# Reading a nanobody interface on MsrB, one substitution at a time

A tryptophan stands out at this site. It sits in a loop of peptide methionine sulfoxide reductase MsrB, an enzyme that repairs oxidized methionine, and its broad ring helps form a pocket lined by phenylalanine, cysteine and threonine. Around the pocket lie flexible glycine- and serine-rich loops, a histidine, a methionine and several charged residues. The binder is a nanobody, a single antibody domain that reaches its target mostly through three loops, CDR1 to CDR3.

Target, MsrB: MSNTKPSERDLKSRLTDEQFQVTQQKGTERAFTGKYVDHKADGTYRCVCCDAELFSSTHKYDSGSGWPSFWLPLAGEAVRTVRDESHGMVRDEVVCSACGAHLGHVFPDGPEPTGLRYCINSASLDFAGDD

Starting nanobody: QVQLQESGGGSVQAGGSLKLSCAASGRTDSIYAMGWFRQAPGQDREFVATIFRDGRTYYADSVKGRFTISRDNAKNTGYLQMNSLKPEDTAVYYCAAITPEDYGDMSPYDYWGQGTQVTVSS

A model of the two together, with the target as the first chain:
Amino acid sequence: MSNTKPSERDLKSRLTDEQFQVTQQKGTERAFTGKYVDHKADGTYRCVCCDAELFSSTHKYDSGSGWPSFWLPLAGEAVRTVRDESHGMVRDEVVCSACGAHLGHVFPDGPEPTGLRYCINSASLDFAGDD
Amino acid sequence: QVQLQESGGGSVQAGGSLKLSCAASGRTDSIYAMGWFRQAPGQDREFVATIFRDGRTYYADSVKGRFTISRDNAKNTGYLQMNSLKPEDTAVYYCAAITPEDYGDMSPYDYWGQGTQVTVSS
């Protein structure tokens, strides 16, 4: 077993209130306020909670939604989807496979080749640049 | 429950202008945001602009300063004014809508028009 899941107490002590509310309490950051909405640097987006690699800049695109958007995760097992019926709609929640942190939602309104839009909170991500 | 119909496409010389319209019908009071996307042959669909019910707008970098999105709520119609057109703007332009029940949360573009061709010649 690989267990890299940090405790809630550890996360609360090191995450900002917004990062904690998003990742641990299934919150959503306000549209267009996240630091990665317009971020264009080359690199890898990692889980802010456990540092697992989640998305590559090569899959990031401008969706106009107000949140960072990716058409594919870095690897098939990097994220997991969970059906979410909250707020009077059916959505697929996206969570970090390694630690279960809430990341955002995936929608079928994305570009080729996947047709998917991984709509992800900046507060769930930490960017590691290439060079 | 929402139908979108684009119009206003056509051919224009570089430097010219076109205005696209997106007429909405059905349950139009549920439309939270209207967006424009475009797709050229052999390329991925590209975001162009979005306008929200409260008037906020957002533009792709490639069109900022040249394109203006607006909406007329009385006519249930969105508009994309395209100025200083370039051959690179040639594409099929699609109107899309978001109809969330919860304004502050992530929502899909649920409704799409059939597209209108814009051709910009040099």

Numbering runs sequentially along each chain as shown. The structures and the verdicts on binding below are all computed; none has been measured at the bench.

The tryptophan is Trp67 of the target. In the starting model, Met106 in the binder's CDR3 fills the pocket beside it, while Phe52 and Tyr58 in CDR2 lean on the target's Phe32. Each mutant below is compared with the current lead, the best design up to that point.

## Y58R/P108R

Two tested positions change together. Tyr58, in CDR2, rests against Phe32, Asp38 and Gly64 of the target and hydrogen-bonds to Asp38. Pro108, in CDR3, sits against the target's Phe107. Both become arginine.

Binding is evaluated for Y58R/P108R, which is predicted to hurt it by a large margin, so the starting design remains the current lead. The model cannot place the mutant reliably, so no new contacts can be read. Two long, charged side chains probably suit these partly aromatic surfaces poorly, but the pair cannot be split into separate effects.

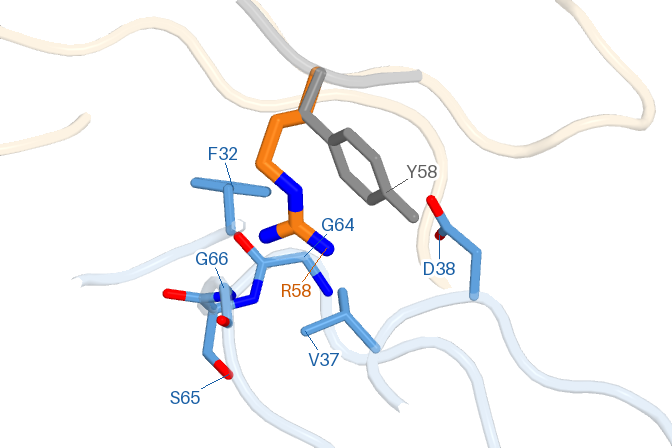
Y58R, laid onto the earlier design's pose, near Phe32, Asp38 and Gly64 of the target; the old side chain is gray, the new one orange and the target's residues blue. Here and below, any dashes link polar atoms that lie close in one sampled model; some don't hold up in repeat predictions, and the text doesn't count them.

## Y109R

Tyr109 lies near the end of CDR3. Its ring rests against the target's Asp109, and its backbone hydrogen-bonds to that same residue. The substitution brings in arginine, whose positive charge might be expected to welcome an aspartate.

In the event of Y109R, affinity for the target will probably decrease, and the current lead stays. The mutant has no dependable pose. A plausible reading is that opposite charge does not make up for the lost aromatic ring.

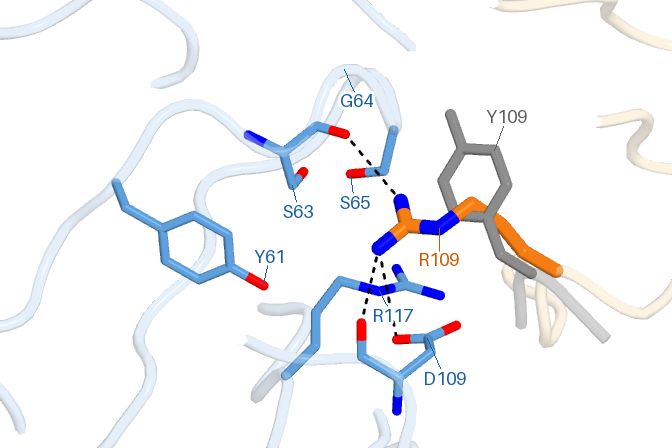
Y109R near Ser63, Gly64, Asp109 and Arg117 of the target.

## R53K/Y109F

Arg53, in CDR2, has no steady contact with the target, and lysine keeps its positive charge. At Tyr109, which touches the target's Asp109 as before, phenylalanine keeps the ring and removes only the hydroxyl.

The predicted effect of R53K/Y109F on binding is detrimental, and neither substitution is kept. Again the model settles on no trustworthy arrangement. Losing the polar hydroxyl may matter, but the change at Arg53 came with it, so the cause stays open.

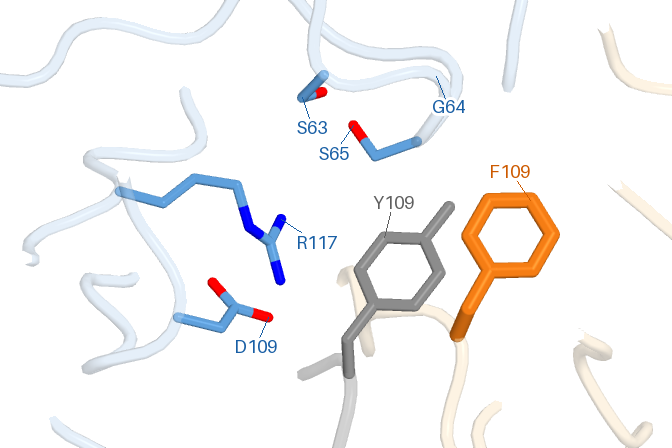
Y109F near Ser63, Gly64, Asp109 and Arg117 of the target.

## M106F

Met106 is the binder's deepest anchor in CDR3. It touches Thr28, Trp67, Gly104, Phe107, Cys119, Ile120 and Asn121 of the target, and its backbone hydrogen-bonds to Arg91. Phenylalanine is also hydrophobic, but bulkier and stiffer.

Binding is evaluated for M106F, which is predicted to hurt it severely. Methionine stays in the current lead. No new contacts can be trusted here, though a rigid ring may simply fit this crowded pocket less well than a slim, flexible chain.

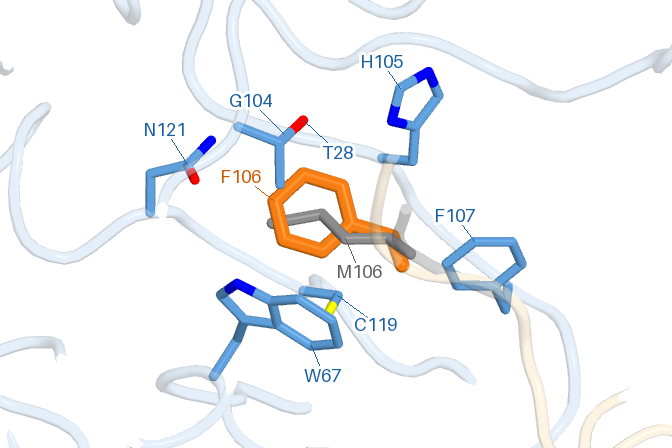
M106F near Thr28, Trp67, Phe107 and Cys119 of the target.

## Y109Q

Tyr109 is replaced once more, this time by glutamine, which is polar and uncharged. The tyrosine still rests against the target's Asp109 and hydrogen-bonds to it through its backbone.

In the event of Y109Q, affinity for the target will probably decrease, and by a lot, so the lead is unchanged. The modelled complex is too uncertain to show what glutamine touches. Glutamine can hydrogen-bond but offers no aromatic face, which may be what is missing.

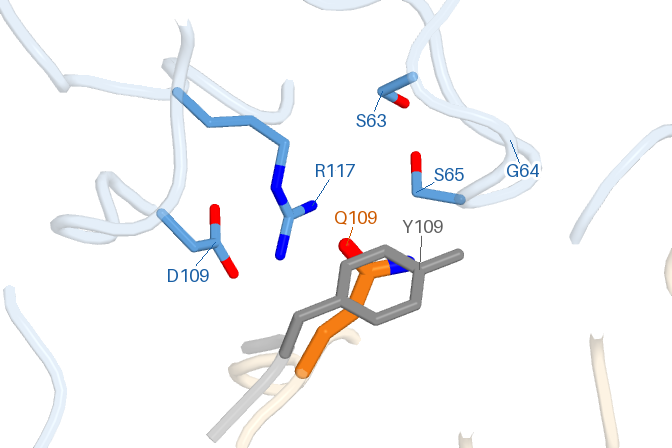
Y109Q near Ser63, Gly64, Asp109 and Arg117 of the target.

## Y58N

Here Tyr58 changes alone. It lies against Phe32, Asp38 and Gly64 of the target and hydrogen-bonds to Asp38. Asparagine is smaller, and still able to hydrogen-bond.

The predicted effect of Y58N on binding is detrimental, and tyrosine is retained. The mutant's pose is unreliable. The likely loss is the ring beside Phe32, which a small polar side chain cannot replace.

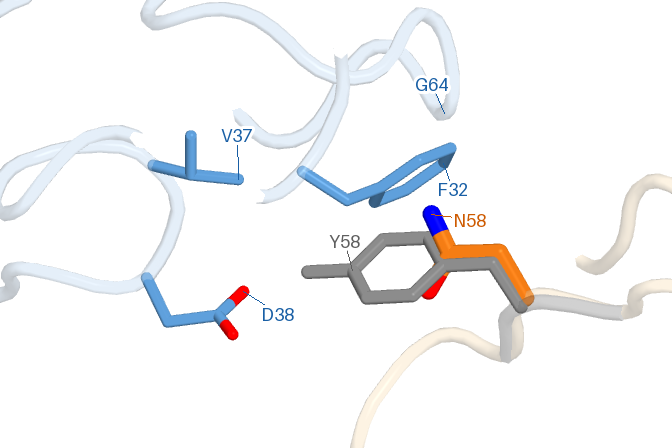
Y58N, laid onto the earlier design's pose, near Phe32, Val37, Asp38 and Gly64 of the target.

## A33R

Ala33 sits in CDR1 and makes no steady contact with the target. Arginine is far longer and carries a positive charge.

Binding is evaluated for A33R, which is predicted to help it, and this mutant becomes the current lead. The new side chain hydrogen-bonds to the backbone of the target's Ser65. Nearby, Thr50 now meets Phe32 and Phe52 reaches Ala31, while hydrogen bonds from Arg45 to Asp109, Thr50 to Gly64 and Ser107 to Arg117 disappear. Arginine's reach probably lets a formerly idle position take part.

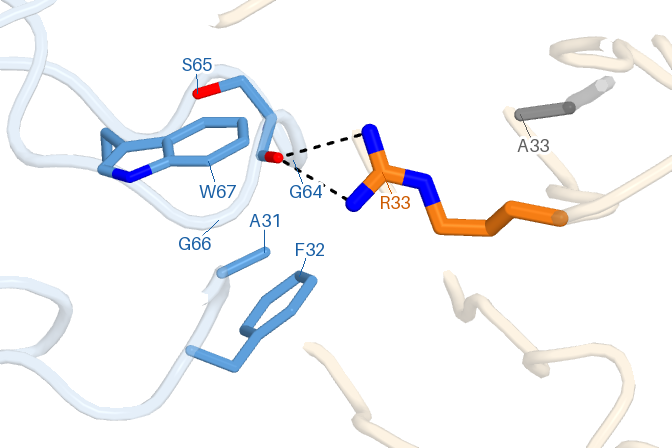
A33R near Phe32, Gly64, Ser65 and Trp67 of the target.

## F52L

Phe52, in CDR2, rests against Ala31 and Phe32 of the target. Leucine keeps the hydrophobic character but loses the aromatic ring.

In the event of F52L, affinity for the target will probably decrease, and phenylalanine stays in the lead. The whole pose shifts. Leu52 now touches Ser63 instead, and Thr50 loses Phe32. Arg33 trades its hydrogen bond to Ser65 for a salt bridge with the target's Asp109, but also comes near the like-charged Arg117. Without the ring, the binder may lose its hold on Phe32.

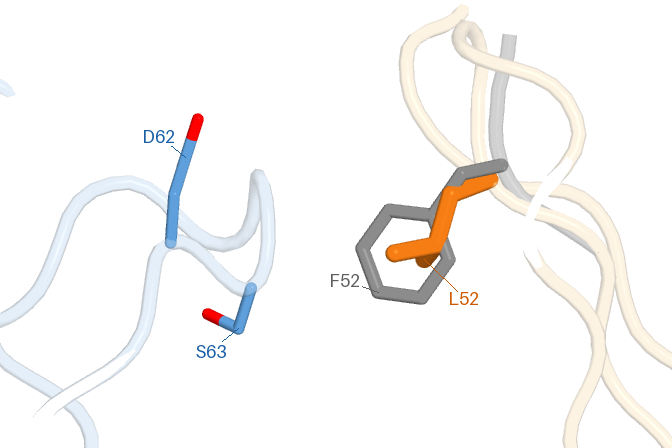
F52L near Asp62 and Ser63 of the target, with the old binder laid onto the new pose.

## P100S/D102Y

Both positions are in CDR3. Pro100 has no steady contact with the target, and Asp102 only grazes His87. Serine is small and polar; tyrosine swaps a negative charge for a large aromatic ring.

The predicted effect of P100S/D102Y on binding is favorable, and both substitutions enter the current lead. Yet Ser100 merely brushes Met89, and Tyr102 makes no steady contact. Elsewhere, Arg33 adds a hydrogen bond to the backbone of Gly64, and Phe52 lets go of Ala31. These contacts do not clearly explain the gain, and neither substitution can claim it alone.

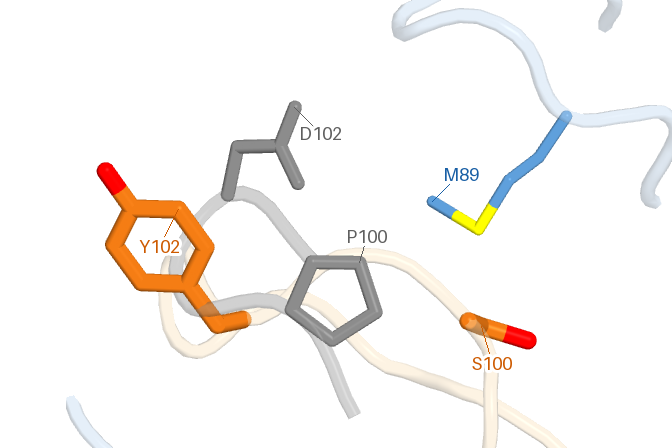
P100S and D102Y near Met89 of the target.

## F52L on the newer lead

The same substitution is tried in the changed background. Phe52 now touches only Phe32 of the target.

Binding is evaluated for F52L, which is predicted to hurt it, this time by a large margin. The lead keeps phenylalanine. No reliable pose emerges, but the result again fits a need for an aromatic partner to Phe32.

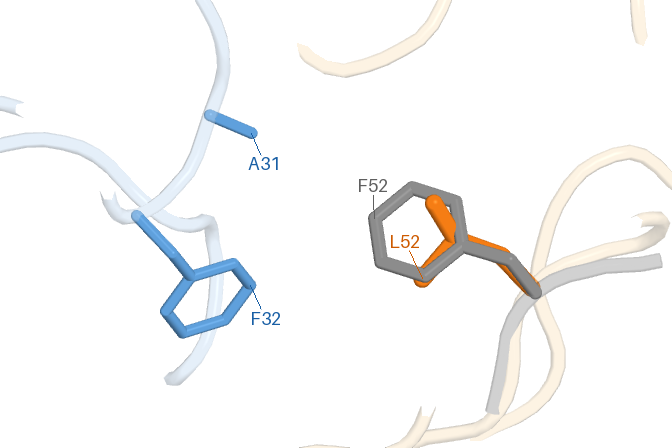
F52L, laid onto the earlier design's pose, near Ala31 and Phe32 of the target.

## S107V

Ser107, in CDR3, hydrogen-bonds through its backbone to the target's Arg117. Valine replaces its small polar side chain with a branched hydrophobic one.

In the event of S107V, affinity for the target will probably increase, and the mutant becomes the current lead. Val107 settles against Met89, although the backbone hydrogen bond to Arg117 is lost. The binder's Asp61 also forms a salt bridge with the target's Lys40. Hydrophobic contact with Met89 is a reasonable explanation for the gain.

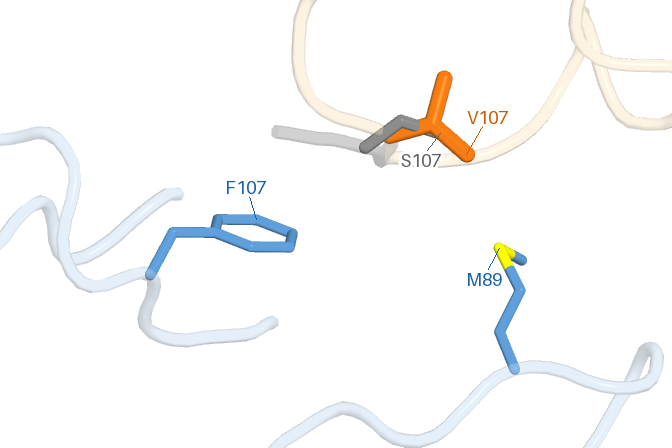
S107V near Met89 and Phe107 of the target.

## G104N/Y109S

The binder's Gly104, in CDR3, just grazes Thr28, and Tyr109 now has only a fleeting contact with Gly64. Asparagine adds a polar side chain at the first position; serine removes the ring at the second.

The predicted effect of G104N/Y109S on binding is detrimental, so neither is carried forward. Asn104 actually gains hydrogen bonds to the backbone of Thr28, Glu29 and Ala31 and lies against Arg30, while Ser109 touches nothing steadily. Val107 regains its backbone hydrogen bond to Arg117, but Tyr102 loses Met89. The added contacts do not explain the decline; losing tyrosine at 109 may contribute, but the pair leaves this unresolved.

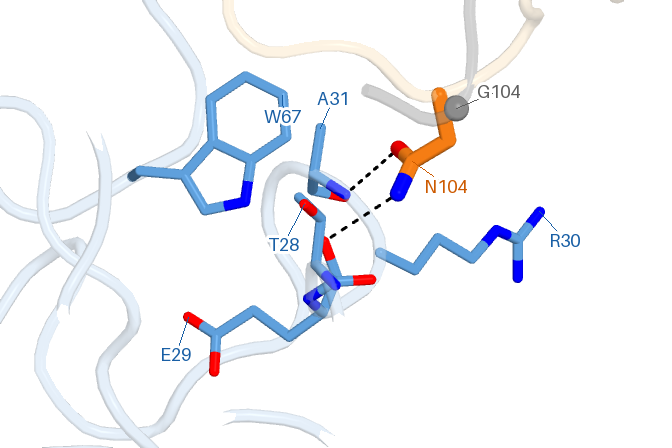
G104N near Thr28, Glu29, Arg30 and Ala31 of the target.

## M106E

Met106 still fills the pocket formed by Thr28, Trp67, Gly104, Phe107, Cys119, Ile120 and Asn121, with its backbone bonded to Arg91. Glutamate is of similar length but negatively charged.

Binding is evaluated for M106E, which is predicted to hurt it severely, and the lead stands. Glu106 gains a salt bridge with Arg91 and hydrogen bonds to Thr28, His105 and Asn121, yet loses contact with Gly104 and Ile120. The probable cost is placing a charge in a largely hydrophobic pocket.

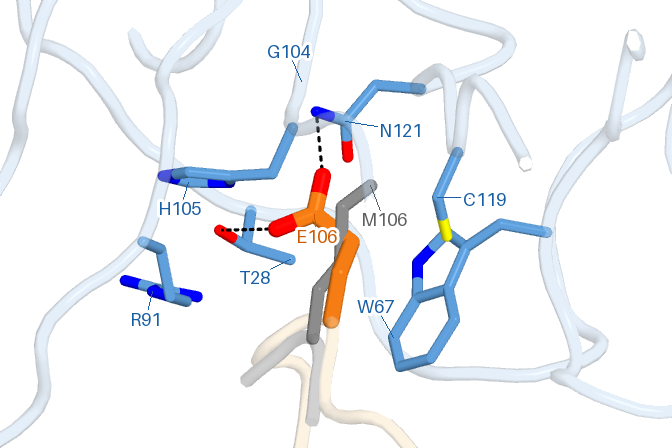
M106E near Thr28, Trp67, Arg91 and Cys119 of the target.

## M106L

Leucine is a gentler test of the same pocket: hydrophobic like methionine, but shorter and branched.

In the event of M106L, affinity for the target will probably decrease, again by a large amount, so methionine remains. Leu106 keeps Thr28, Trp67, Gly104, Phe107 and Cys119, picks up His105, and retains the backbone hydrogen bond to Arg91. It no longer reaches Ile120 or Asn121, perhaps because it is shorter, though so large a drop is hard to explain from those contacts alone.

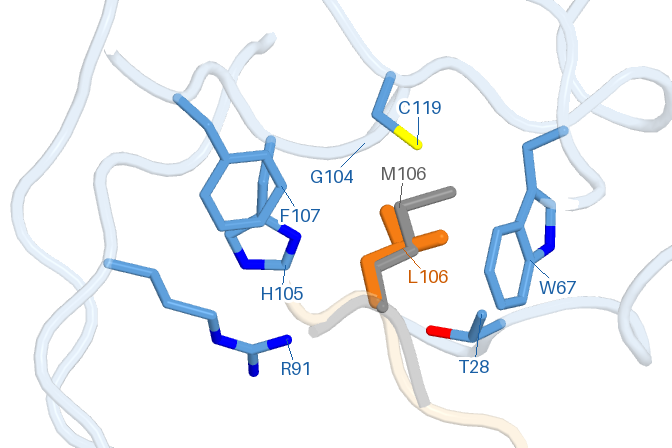
M106L near Thr28, Trp67, His105 and Cys119 of the target.

## D105Y

Asp105, in CDR3, hydrogen-bonds to Thr28 and forms a salt bridge with Arg91 of the target. Tyrosine gives up the negative charge for an aromatic ring with a hydroxyl.

The predicted effect of D105Y on binding is favorable, and the mutant becomes the current lead. Tyr105 hydrogen-bonds to His87 and lies against both His87 and Met89, while Val107 moves off Met89. A ring suited to His87 and Met89 may outweigh the lost salt bridge.

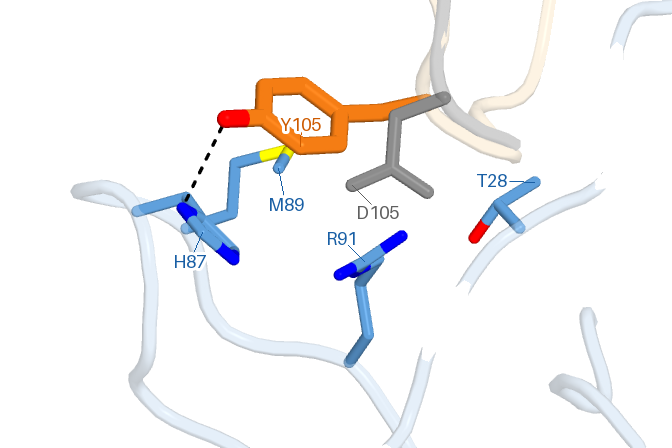
D105Y near Thr28, His87, Met89 and Arg91 of the target.

## R56N

Arg56, in CDR2, sits close to the target's Arg30, a pairing of like charges that looks unfavorable. Asparagine removes the charge.

Binding is evaluated for R56N, which is predicted to hurt it by a large margin, so arginine stays. Asn56 has no steady contact. Elsewhere, Tyr103 reaches Arg30, Val107 regains its backbone hydrogen bond to Arg117, and Tyr109 hydrogen-bonds to the backbone of Ser63. Nothing in these contacts accounts for the loss.

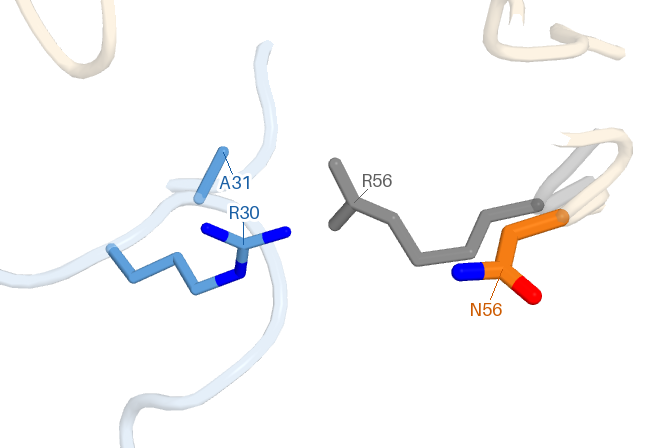
R56N near Arg30 and Ala31 of the target.

## D110Q

Asp110, late in CDR3, has no steady contact with the target. Glutamine is slightly longer and uncharged.

In the event of D110Q, affinity for the target will probably increase, and the substitution is kept. Gln110 makes no steady contact either, so the interface offers no direct explanation.

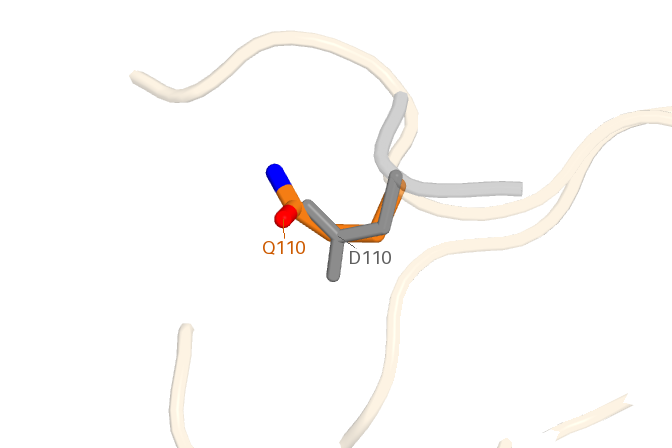
D110Q, with no target residue close enough to be drawn.

## The final design

The D110Q mutant is the best design overall, and is predicted to bind far better than the starting nanobody. It combines A33R, P100S, D102Y, D105Y, S107V and D110Q.

Final nanobody: QVQLQESGGGSVQAGGSLKLSCAASGRTDSIYRMGWFRQAPGQDREFVATIFRDGRTYYADSVKGRFTISRDNAKNTGYLQMNSLKPEDTAVYYCAAITSEYYGYMVPYQYWGQGTQVTVSS

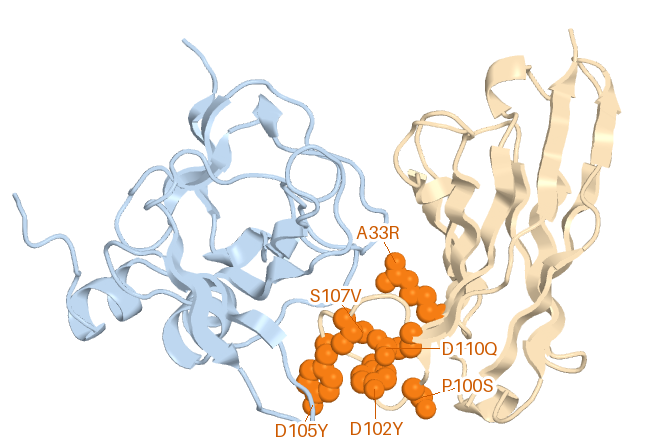
The whole final complex, with the target pale blue, the binder pale orange, and the side chains that differ from the start shown as orange spheres.

## What this target wants from a binder

The predictions favor a slim, flexible, hydrophobic side chain in the Trp67 pocket. Methionine at 106 outperforms phenylalanine, leucine and glutamate there, so neither hydrophobicity nor extra polar contacts are enough on their own.

Next to Phe32, they favor aromatic residues: phenylalanine at 52, where leucine fails in two backgrounds, and tyrosine at 58, where asparagine fails alone and arginine fails alongside a second change. Tyrosine is also preferred at 109, although two of its four replacements came with other substitutions and the final model shows no steady contact there.

Around the pocket, a long arginine at 33 can hydrogen-bond to the backbone of the Gly64–Ser65 loop. Tyrosine at 105 suits His87 and Met89, and valine at 107 is favored over serine, even though its contact with Met89 does not last into the final model. Arginine is worth keeping at 56, for reasons the contacts do not reveal. The gains from P100S/D102Y and D110Q are equally unexplained, and are better treated as observations than as rules.

What to avoid is a charge in the Trp67 pocket, the loss of aromatic rings beside Phe32, and the assumption that more hydrogen bonds mean better binding. M106E and G104N/Y109S both gain polar contacts, and both are predicted to bind worse.